# Changing an antibody against a Bacteroidales DUF4783 protein

The target is a DUF4783 domain-containing protein from Bacteroidales.

Target sequence: MKVFTKIFTVLSLFVSGVSGYAASDSYDVFVPIAKYLGQGDAEKLSAWFDDNLEITIMSTTNDSSKNQAKQILKAFFSKHTPRSFEISHTASRSNSKYALGFLNAGGEVFEVTIFVSDCGGTYKIQQLKIDRIR

Starting antibody Fv, numbered sequentially along each chain: VH: EVQLVESGGGLVQPGGSLRLSCAASGFTISDYEMHWVRQAPGKGLEWVASISSDGSDTSYADSVKGRFTISADTSKNTAYLQMNSLRAEDTAVYYCARDTFVKGRRYPDSAFDYWGQGTLVTVSS VL: DIQMTQSPSSLSASVGDRVTITCRASQSIFYMLAWYQQKPGKAPKLLIYSASNLQSGVPSRFSGSRSGTDFTLTISSLQPEDFATYYCQQGLDYPFTFGQGTKVEIK

The predicted pose of the binder on its target:
């Protein structure tokens, strides 16, 4: 009975694993972005910024250089230390992709929207928005 | 003044085909994502299809996938919906609509800011 | 697919009344919700985008608000031209989905 259950568990992975495990051939740009957001690593995250991007922190929007956006994000992380970041949704439109996620930082939860576009063969962050959950 | 004018609706038998047109004026169709939305008599709104501003990506509701094709002709500033293998449940007023989503720096939040007056498609024997 | 549950399905109100219509998303859509007004025989008209932003040319008596996945359209003082059917629509991802509609009728 327990041996039959283990066999079904292995067969369940065999039946479901082909579509689930092999479905993604493409690089997921949001894997490293989500990692650095959750770590509060503005330096490494800024490597994914375009030369200029729109950054919005709690209703304050700036059209910023990469370095300005990095400093804005460092200031935010110093006030709200990230503990985790969880992606809730991703989607694509043409050569652009976006992700929605929840940032747990400083005992608060923030909604984060990330918009990337293909810039000469690599995806770069064009817009980053961080708002408190209402 | 932004306007959208649908045409090409009419009465068709099940299994038949129709091509709807959406003539745009007051804006350049290649700057916006365009949609078709339908409404069966006495019913709510159902999104049908979308085409990206550069025409490279299309999306369809499951109910029409494989039967309908959305396209655009930028030289005529017109979007189209080719409807094949029509069924009675495809009977509806068909609207074309412009998305607020513009290529570039907008968030992906979609809303339909301009609509045509619609064209009626009736699928009946 | 993201389901939008709209309530009530209909309501009766008098001119001058405060009217509220609610819409609930089956998952988080952040602020990505639009409200439309549709009169009989006419195309829908965009009222509110991004949950709370008033579309240009829409009267200020219309407002939108959000609490989590719950969204509310409010008409602060109902006018004769406001008797119509109202729809919410999630703008997050394909397939874009609408609520079933709320018909606002004269009492």
């Amino acid at each position: 009975m327990k041996v039959f259950t283990k066999i079904f568990t292995v067969l369940s992975l065999f039946v479901s694993g082909v579509s689930g495990y092999a479905a993604s051939d493409s690089y997921d740009v949001f894997v490293p972005i989500a990692k650095y957001l959750g770590q509060g690593d503005a330096e490494k995250l800024s490597a994914w910024f375009d030369d200029n991007l729109e950054i919005t922190i709690m209703s304050t929007t700036n059209d910023s250089s990469k370095n300005q956006a990095k400093q804005i994000l460092k200031a935010f992380f110093s006030k709200h230390t990230p503990r985790s970041f969880e992606i809730s949704h991703t989607a694509s439109r043409s050569n652009s992709k976006y992700a929605l996620g929840f940032l747990n930082a400083g005992g608060e939860v923030f909604e984060v929207t990330i918009f990337v576009s293909d810039c000469g063969g690599t995806y770069k962050i064009q817009q980053l928005k961080i708002d408190r959950i209402r | 003044e932004v306007q959208l004018v649908e045409s090409g609706g009419g009465l068709v038998q099940p299994g038949g085909s129709l091509r709807l047109s959406c003539a745009a004026s007051g804006f350049t169709i290649s700057d916006y994502e365009m949609h078709w939305v339908r409404q069966a008599p006495g019913k709510g709104l159902e999104w049908v299809a979308s085409i990206s501003s550069d025409g490279s990506d299309t999306s369809y509701a499951d109910s029409v996938k494989g039967r309908f094709t959305i396209s655009a002709d930028t030289s005529k500033n017109t979007a189209y919906l080719q409807m094949n293998s029509l069924r009675a449940e495809d009977t509806a007023v068909y609207y074309c609509a412009r998305d607020t989503f513009v290529k570039g720096r907008r968030y992906p939040d979609s809303a339909f800011d301009y609509w045509g007056q619609g064209t009626l498609v009736t699928v009946s024997s | 697919d993201i389901q939008m549950t709209q309530s009530p399905s209909s309501l009766s109100a008098s001119v001058g009344d405060r009217v509220t219509i609610t819409c609930r998303a089956s998952q988080s859509i952040f602020y990505m919700l639009a409200w439309y007004q549709q009169k009989p025989g006419k195309a829908p008209k965009l009222l509110i985008y991004s949950a709370s932003n008033l579309q240009s040319g829409v009267p200020s008596r219309f407002s939108g608000s959000r609490s989590g996945t719950d969204f509310t359209l409010t008409i602060s003082s109902l006018q004769p031209e406001d008797f119509a059917t109202y729809y919410c629509q999630q703008g997050l991802d394909y397939p874009f989905t609408f609520g079933q509609g709320t018909k606002v009728e004269i009492k």

Every structure and binding outcome here is a prediction from a computed model of the interface, not a measurement.

## Heavy-chain Tyr107Arg and light-chain Phe30Asp

What happens when two aromatic side chains give way to charged ones?

Prediction: Predicted affinity is much lower, so the starting design remains the current lead. Heavy-chain Tyr107 rests against target Gln127, whereas arginine finds no lasting partner. Light-chain Phe30 covers target Leu100, Gly101, Phe102 and Glu111. Aspartate gains a hydrogen bond to target Thr113 and a salt bridge to Lys129, but leaves Gly101 and Phe102 and brings negative charge near Glu111. Lost packing and repulsion may outweigh the new bonds.

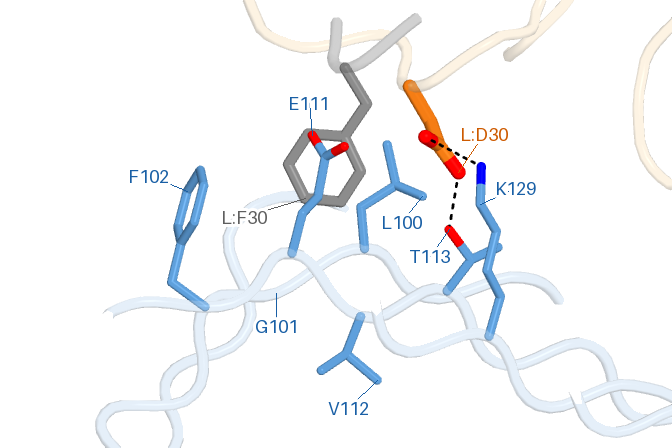
Light-chain Phe30Asp, with the old side chain gray, the new one orange, and target residues including Leu100, Phe102, Glu111 and Lys129 blue. Only one of the repeated predictions is pictured each time, with dashes for its possible hydrogen bonds; the text counts only contacts that most of the models share.

## Light-chain Asp93Ile and Tyr94Val

How do two branched, nonpolar side chains fare in CDR-L3?

Prediction: The pair is predicted to destabilize the complex greatly and is dropped. Isoleucine still touches target His89 but cannot make aspartate's hydrogen bond, while valine loses tyrosine's faint contact with target Ser92 and Arg93. The antibody also shifts, and light-chain Met32 replaces light-chain Leu92 against target Leu100. Either change could be responsible.

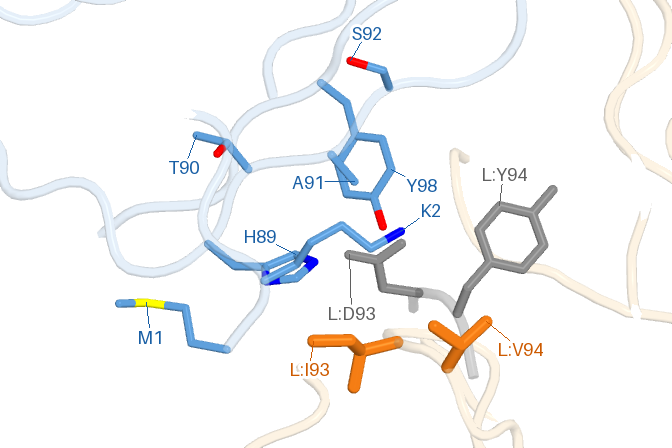
Light-chain Asp93Ile and Tyr94Val, with target residues including His89, Ala91, Ser92 and Tyr98.

## Heavy-chain Tyr107Phe and light-chain Met32Phe

What does phenylalanine do at these CDR-H3 and CDR-L1 positions?

Prediction: Predicted affinity is higher, and this mutant becomes the current lead. Where tyrosine met only target Gln127, heavy-chain Phe107 lies against Thr113, Gln127, Leu128 and Lys129, with a backbone hydrogen bond to Gln127. Light-chain Phe32 presses on target Leu100, which methionine only grazed. Losing the hydroxyl may let the heavy-chain ring settle onto the strands, though the credit cannot be divided between the changes.

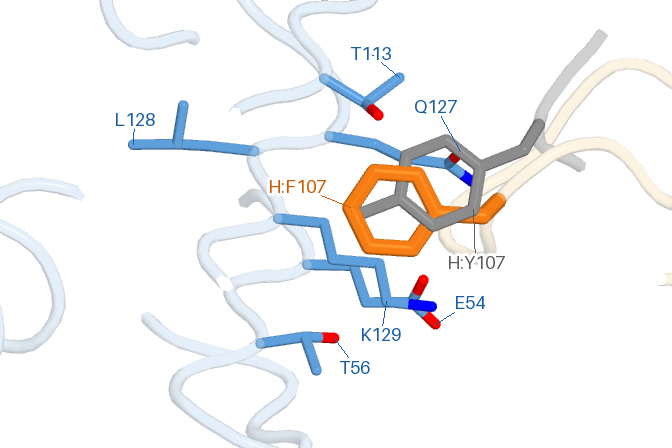
Heavy-chain Tyr107Phe, with target residues including Thr113, Gln127, Leu128 and Lys129.

## Heavy-chain Phe101Leu

Does it matter whether this CDR-H3 side chain is aromatic?

Prediction: Predicted affinity is about the same, and the current lead stays. Phenylalanine leans on target Arg93, while leucine makes no consistent contact. That ring contact therefore seems to contribute little.

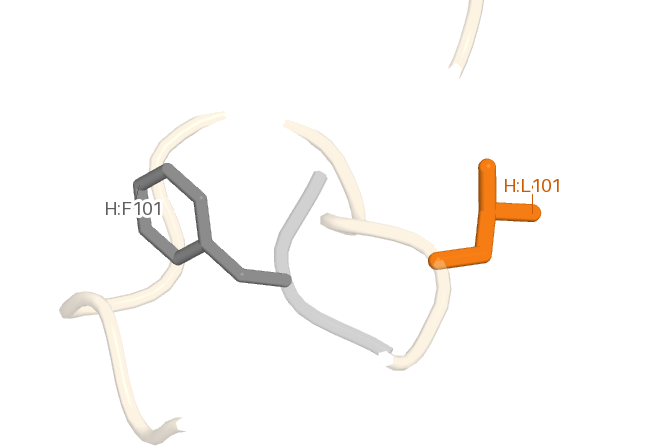
Heavy-chain Phe101Leu, with the old binder laid onto the new pose and no target residue close enough to draw.

## Heavy-chain Arg106Met and Phe107Pro

What follows from placing methionine and proline side by side in CDR-H3?

Prediction: This mutant is predicted to destabilize the complex severely and is set aside. Arginine only skimmed target Glu54 and Gln127, and methionine now lies against Phe115 and Gln127. Proline, however, loses all of phenylalanine's contacts, including the backbone hydrogen bond. With no aromatic ring, no amide hydrogen and a restricted backbone, it may fit poorly beside these strands. Hydrogen bonds to target Arg93 and His89 also disappear elsewhere.

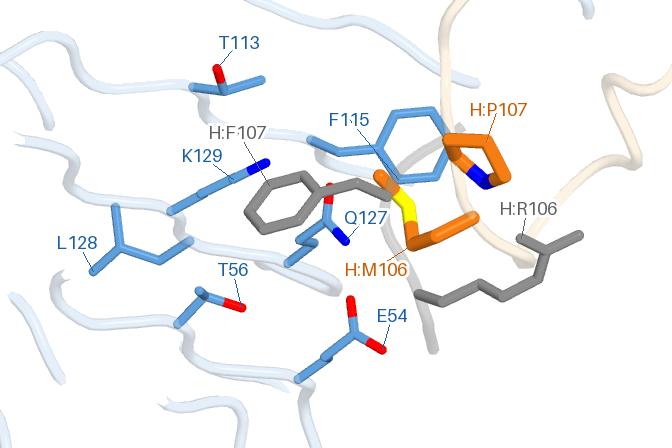
Heavy-chain Arg106Met and Phe107Pro, with target residues including Glu54, Thr113, Phe115 and Gln127.

## Heavy-chain Arg106Lys and light-chain Asp93Asn

How does the complex respond when each residue becomes a close chemical relative?

Prediction: Predicted affinity is far lower, and neither change is kept. Lysine reaches target Phe115, while asparagine stays against target His89 without aspartate's hydrogen bond. The antibody shifts and gains some contacts, but heavy-chain Phe107 loses target Thr113 and its backbone bond to Gln127, and light-chain Gln27 loses its bond to target His89. Even conservative changes can rearrange a modelled interface.

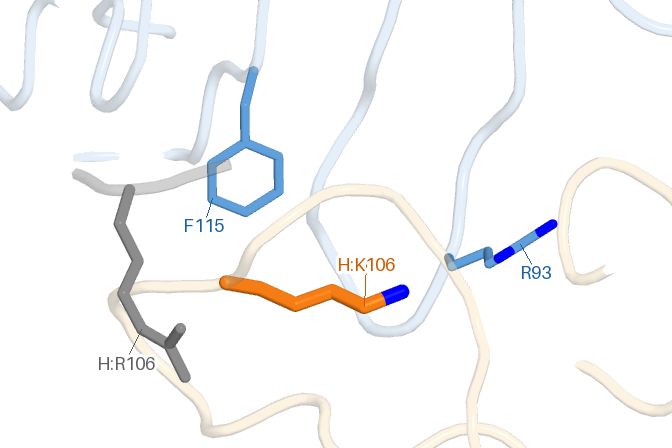
Heavy-chain Arg106Lys with target Arg93 and Phe115, the old binder laid onto the new pose.

## Light-chain Ile29Val and Leu92Asn

What if one aliphatic side chain shrinks and another turns polar?

Prediction: The changes are predicted to destabilize the complex greatly, so the current lead stands. Light-chain Ile29 only brushes target Leu100, but light-chain Leu92 sits against target His89 and Leu100 and makes a backbone hydrogen bond to Tyr98. Asparagine may suit that largely nonpolar patch poorly. The mutant cannot be placed reliably on the target, so its contacts are unknown.

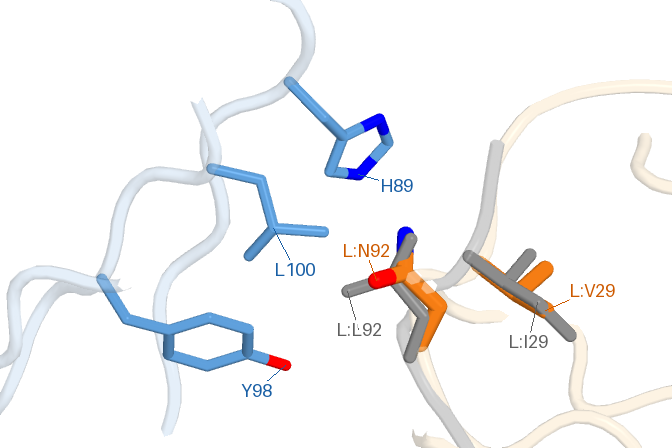
Light-chain Ile29Val and Leu92Asn laid onto the earlier design's pose, with target His89, Tyr98 and Leu100.

## Heavy-chain Phe107Tyr and Pro108Phe

What comes of restoring tyrosine while adding a ring next door?

Prediction: Predicted affinity is essentially unchanged, and the pair is not adopted. Tyrosine gives up phenylalanine's contacts, but heavy-chain Phe108 covers target Thr113, Phe115 and Gln127, where proline met only Phe115. The new ring may compensate by occupying much of the same surface.

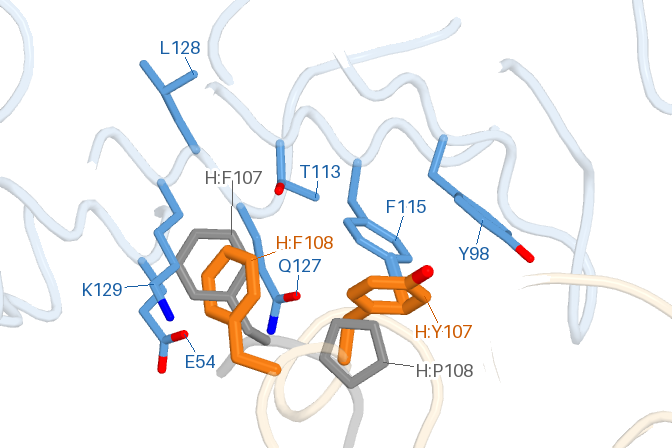
Heavy-chain Phe107Tyr and Pro108Phe, with target residues including Thr113, Phe115, Gln127 and Lys129.

## Heavy-chain Phe101Met

How does flexible methionine compare with the ring here?

Prediction: Predicted affinity holds about level, and the current lead keeps phenylalanine. Both side chains lie against target Arg93. Together with the leucine mutant, this suggests that the position accepts several nonpolar shapes.

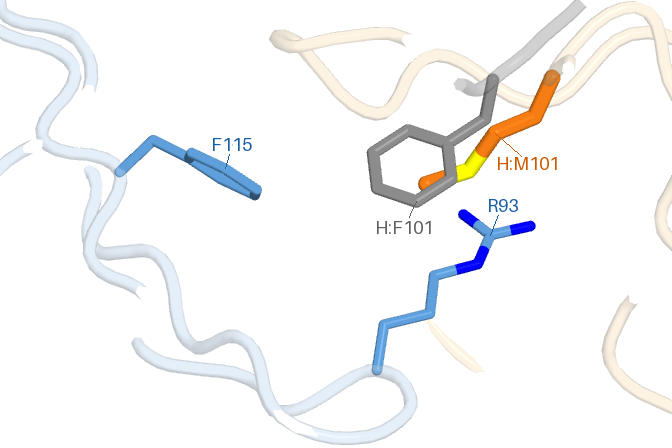
Heavy-chain Phe101Met, with target Arg93 and Phe115.

## Light-chain Gly91Leu

What happens when a CDR-L3 glycine acquires a bulky side chain?

Prediction: Leucine is predicted to stabilize the complex and joins the current lead. Glycine hardly reaches target Arg93, and leucine only grazes Arg93 and Tyr98, so direct contacts do not explain the gain. It may stiffen the loop or fill space within the antibody.

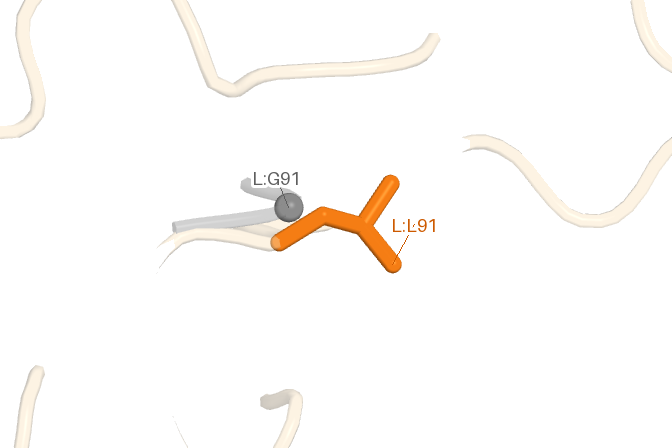
Light-chain Gly91Leu, with no target residue close enough to draw.

## Heavy-chain Ser52Asn and Asp54Pro

What do an amide and a proline bring to CDR-H2?

Prediction: There is little difference in predicted affinity, and neither change is carried forward. Asparagine settles against the target's loop residue Ser94, which serine only skimmed. Proline brushes the same residue, where aspartate had no stable contact. Meanwhile, CDR-H3 loses backbone hydrogen bonds to target Glu54 and Gln127, perhaps offsetting any gain.

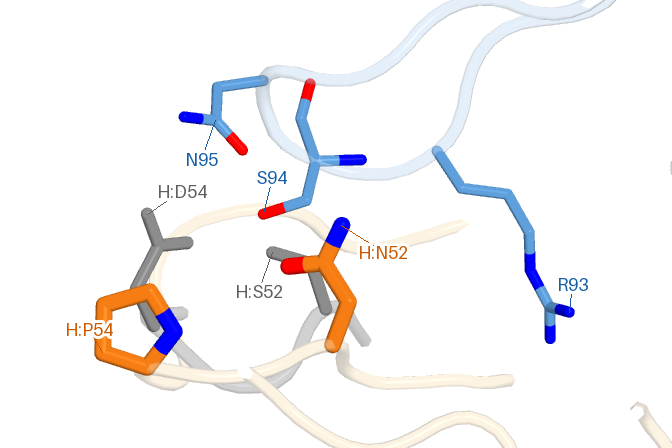
Heavy-chain Ser52Asn and Asp54Pro, with target Arg93, Ser94 and Asn95.

## Heavy-chain Phe107Leu and light-chain Tyr94Leu

What is the effect of exchanging two rings for leucines?

Prediction: Predicted affinity is much lower, and both rings stay. In the current lead, heavy-chain Phe107 covers target Thr113, Phe115 and Gln127, with backbone hydrogen bonds to Glu54 and Gln127. Leucine retains only glancing contact with those last two. The light-chain leucine loses tyrosine's packing against target Arg93. Nonpolar character alone seems insufficient at one or both positions.

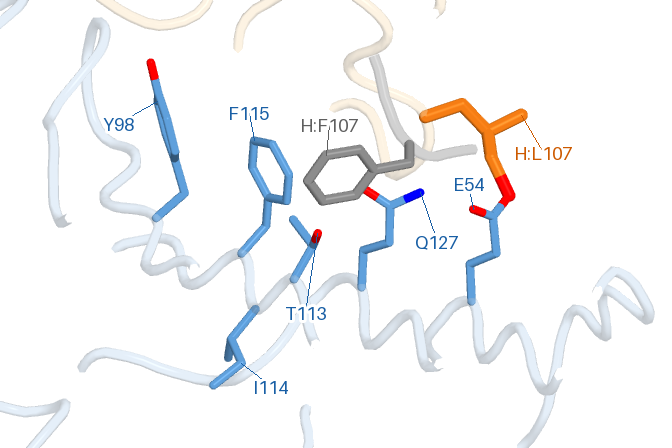
Heavy-chain Phe107Leu, with target residues including Glu54, Thr113, Phe115 and Gln127.

## Heavy-chain Gly104Leu and light-chain Tyr31Asp

How does added bulk in CDR-H3 combine with negative charge in CDR-L1?

Prediction: Together they are predicted to stabilize the complex, making this mutant the current lead. Leucine rests on target Gln126, which glycine scarcely reached. Aspartate trades tyrosine's packing against target Lys129 for a salt bridge with Arg134, at the end of the target sequence. Added packing and charge pairing could each help, but neither change is tried alone.

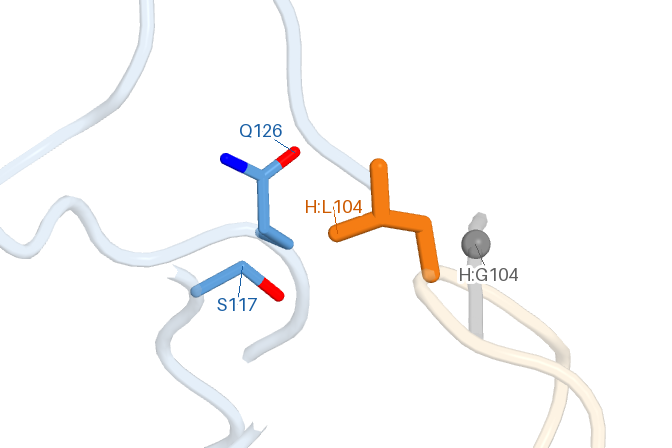
Heavy-chain Gly104Leu, with target Ser117 and Gln126.

## Heavy-chain Phe107Tyr and light-chain Asp31Tyr

What if both positions return to their original tyrosines?

Prediction: Predicted affinity is lower, so the current lead is retained. The heavy-chain tyrosine only brushes target Glu54 and Gln127, whereas phenylalanine spans Thr113, Phe115, Gln127 and Lys129. The light-chain tyrosine meets target Thr113 and Lys129 but forfeits the Arg134 salt bridge. These losses apparently outweigh both the new packing and the separation of light-chain Arg66 from the similarly charged target Arg134.

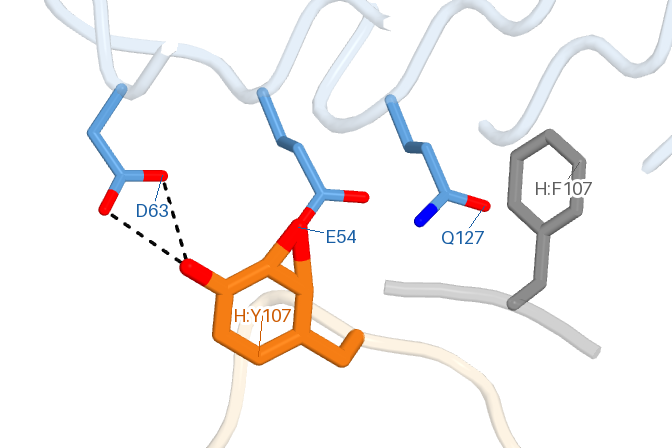
Heavy-chain Phe107Tyr with target Glu54, Asp63 and Gln127, the old binder laid onto the new pose.

## Heavy-chain Ser52Gly and light-chain Tyr94Arg

Where does removing one side chain and making another positive leave the complex?

Prediction: Predicted affinity stays roughly where it was, as does the current lead. Glycine, like serine, makes only marginal contact with target Ser94. Arginine replaces tyrosine's packing against target Arg93 with a hydrogen bond to the backbone of target Ser92. That bond may balance the lost packing and the repulsion between the two arginines.

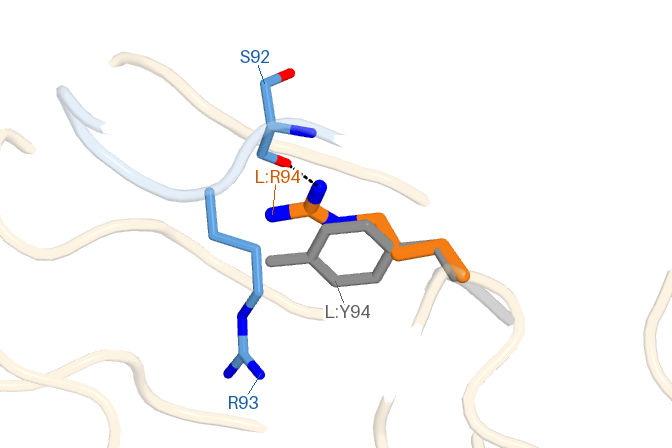
Light-chain Tyr94Arg, with target Ser92 and Arg93.

## Heavy-chain Asp57Gly and Ser110Thr

What results when CDR-H2 loses an acid and CDR-H3 gains a methyl group?

Prediction: The pair is predicted to leave stability about the same and is not kept. Aspartate's slight contact with target Ser94 vanishes, and threonine only grazes target Arg93, to which serine made a hydrogen bond. That bond appears dispensable, perhaps because other antibody residues also hold the arginine.

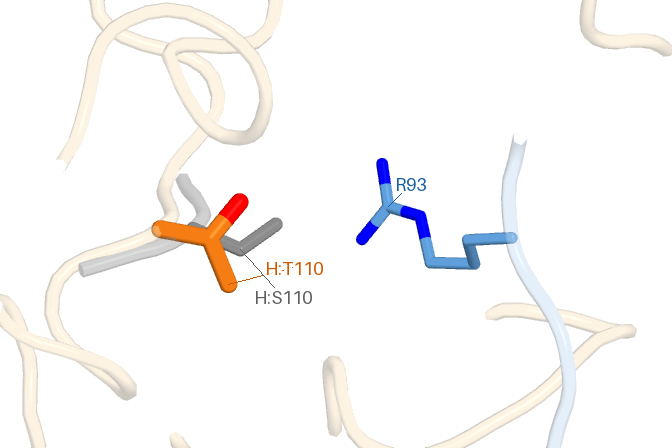
Heavy-chain Ser110Thr, with target Arg93.

## The resulting design

The best design overall carries heavy-chain Gly104Leu and Tyr107Phe with light-chain Tyr31Asp, Met32Phe and Gly91Leu. Its predicted affinity is far higher than the starting antibody's, and its interface is modelled with confidence.

Final sequence: VH: EVQLVESGGGLVQPGGSLRLSCAASGFTISDYEMHWVRQAPGKGLEWVASISSDGSDTSYADSVKGRFTISADTSKNTAYLQMNSLRAEDTAVYYCARDTFVKLRRFPDSAFDYWGQGTLVTVSS VL: DIQMTQSPSSLSASVGDRVTITCRASQSIFDFLAWYQQKPGKAPKLLIYSASNLQSGVPSRFSGSRSGTDFTLTISSLQPEDFATYYCQQLLDYPFTFGQGTKVEIK

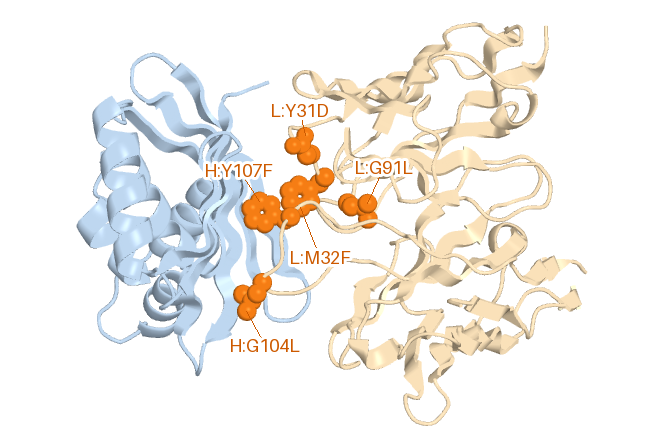
The whole final complex, with the target pale blue, the binder pale orange, and side chains that differ from the start as orange spheres.

## What does this target want from a binder?

The predictions favor nonpolar cover on the target's strands. Heavy-chain Phe107 supplies it over target Thr113, Phe115, Gln127 and Lys129, with heavy-chain Leu104 on target Gln126. Light-chain Phe32 also meets target Phe115, while light-chain Phe30 and Leu92 cover the patch around target Leu100. Leucine is favored over glycine at light-chain position 91 despite making little contact.

Around that surface, the favored design supplies complementary charges and hydrogen bonds. Heavy-chain Glu33 and Asp99 pair with target Arg93, and light-chain Arg66 with target Glu111, although no mutant tests these. Heavy-chain Arg106 pairs with target Glu54, light-chain Asp31 with target Arg134, and light-chain Asp93 bonds to target His89.

The predictions argue against nonaromatic residues at heavy-chain position 107, and against tyrosine there without a neighboring ring. They also discourage polar replacements for light-chain Phe30 or Leu92, aliphatic ones for light-chain Tyr94, and replacing light-chain Asp93 or heavy-chain Arg106. All these cautions come from paired changes, so individual blame is uncertain. There appears to be more freedom in CDR-H2, at heavy-chain position 110, and among nonpolar side chains at heavy-chain position 101.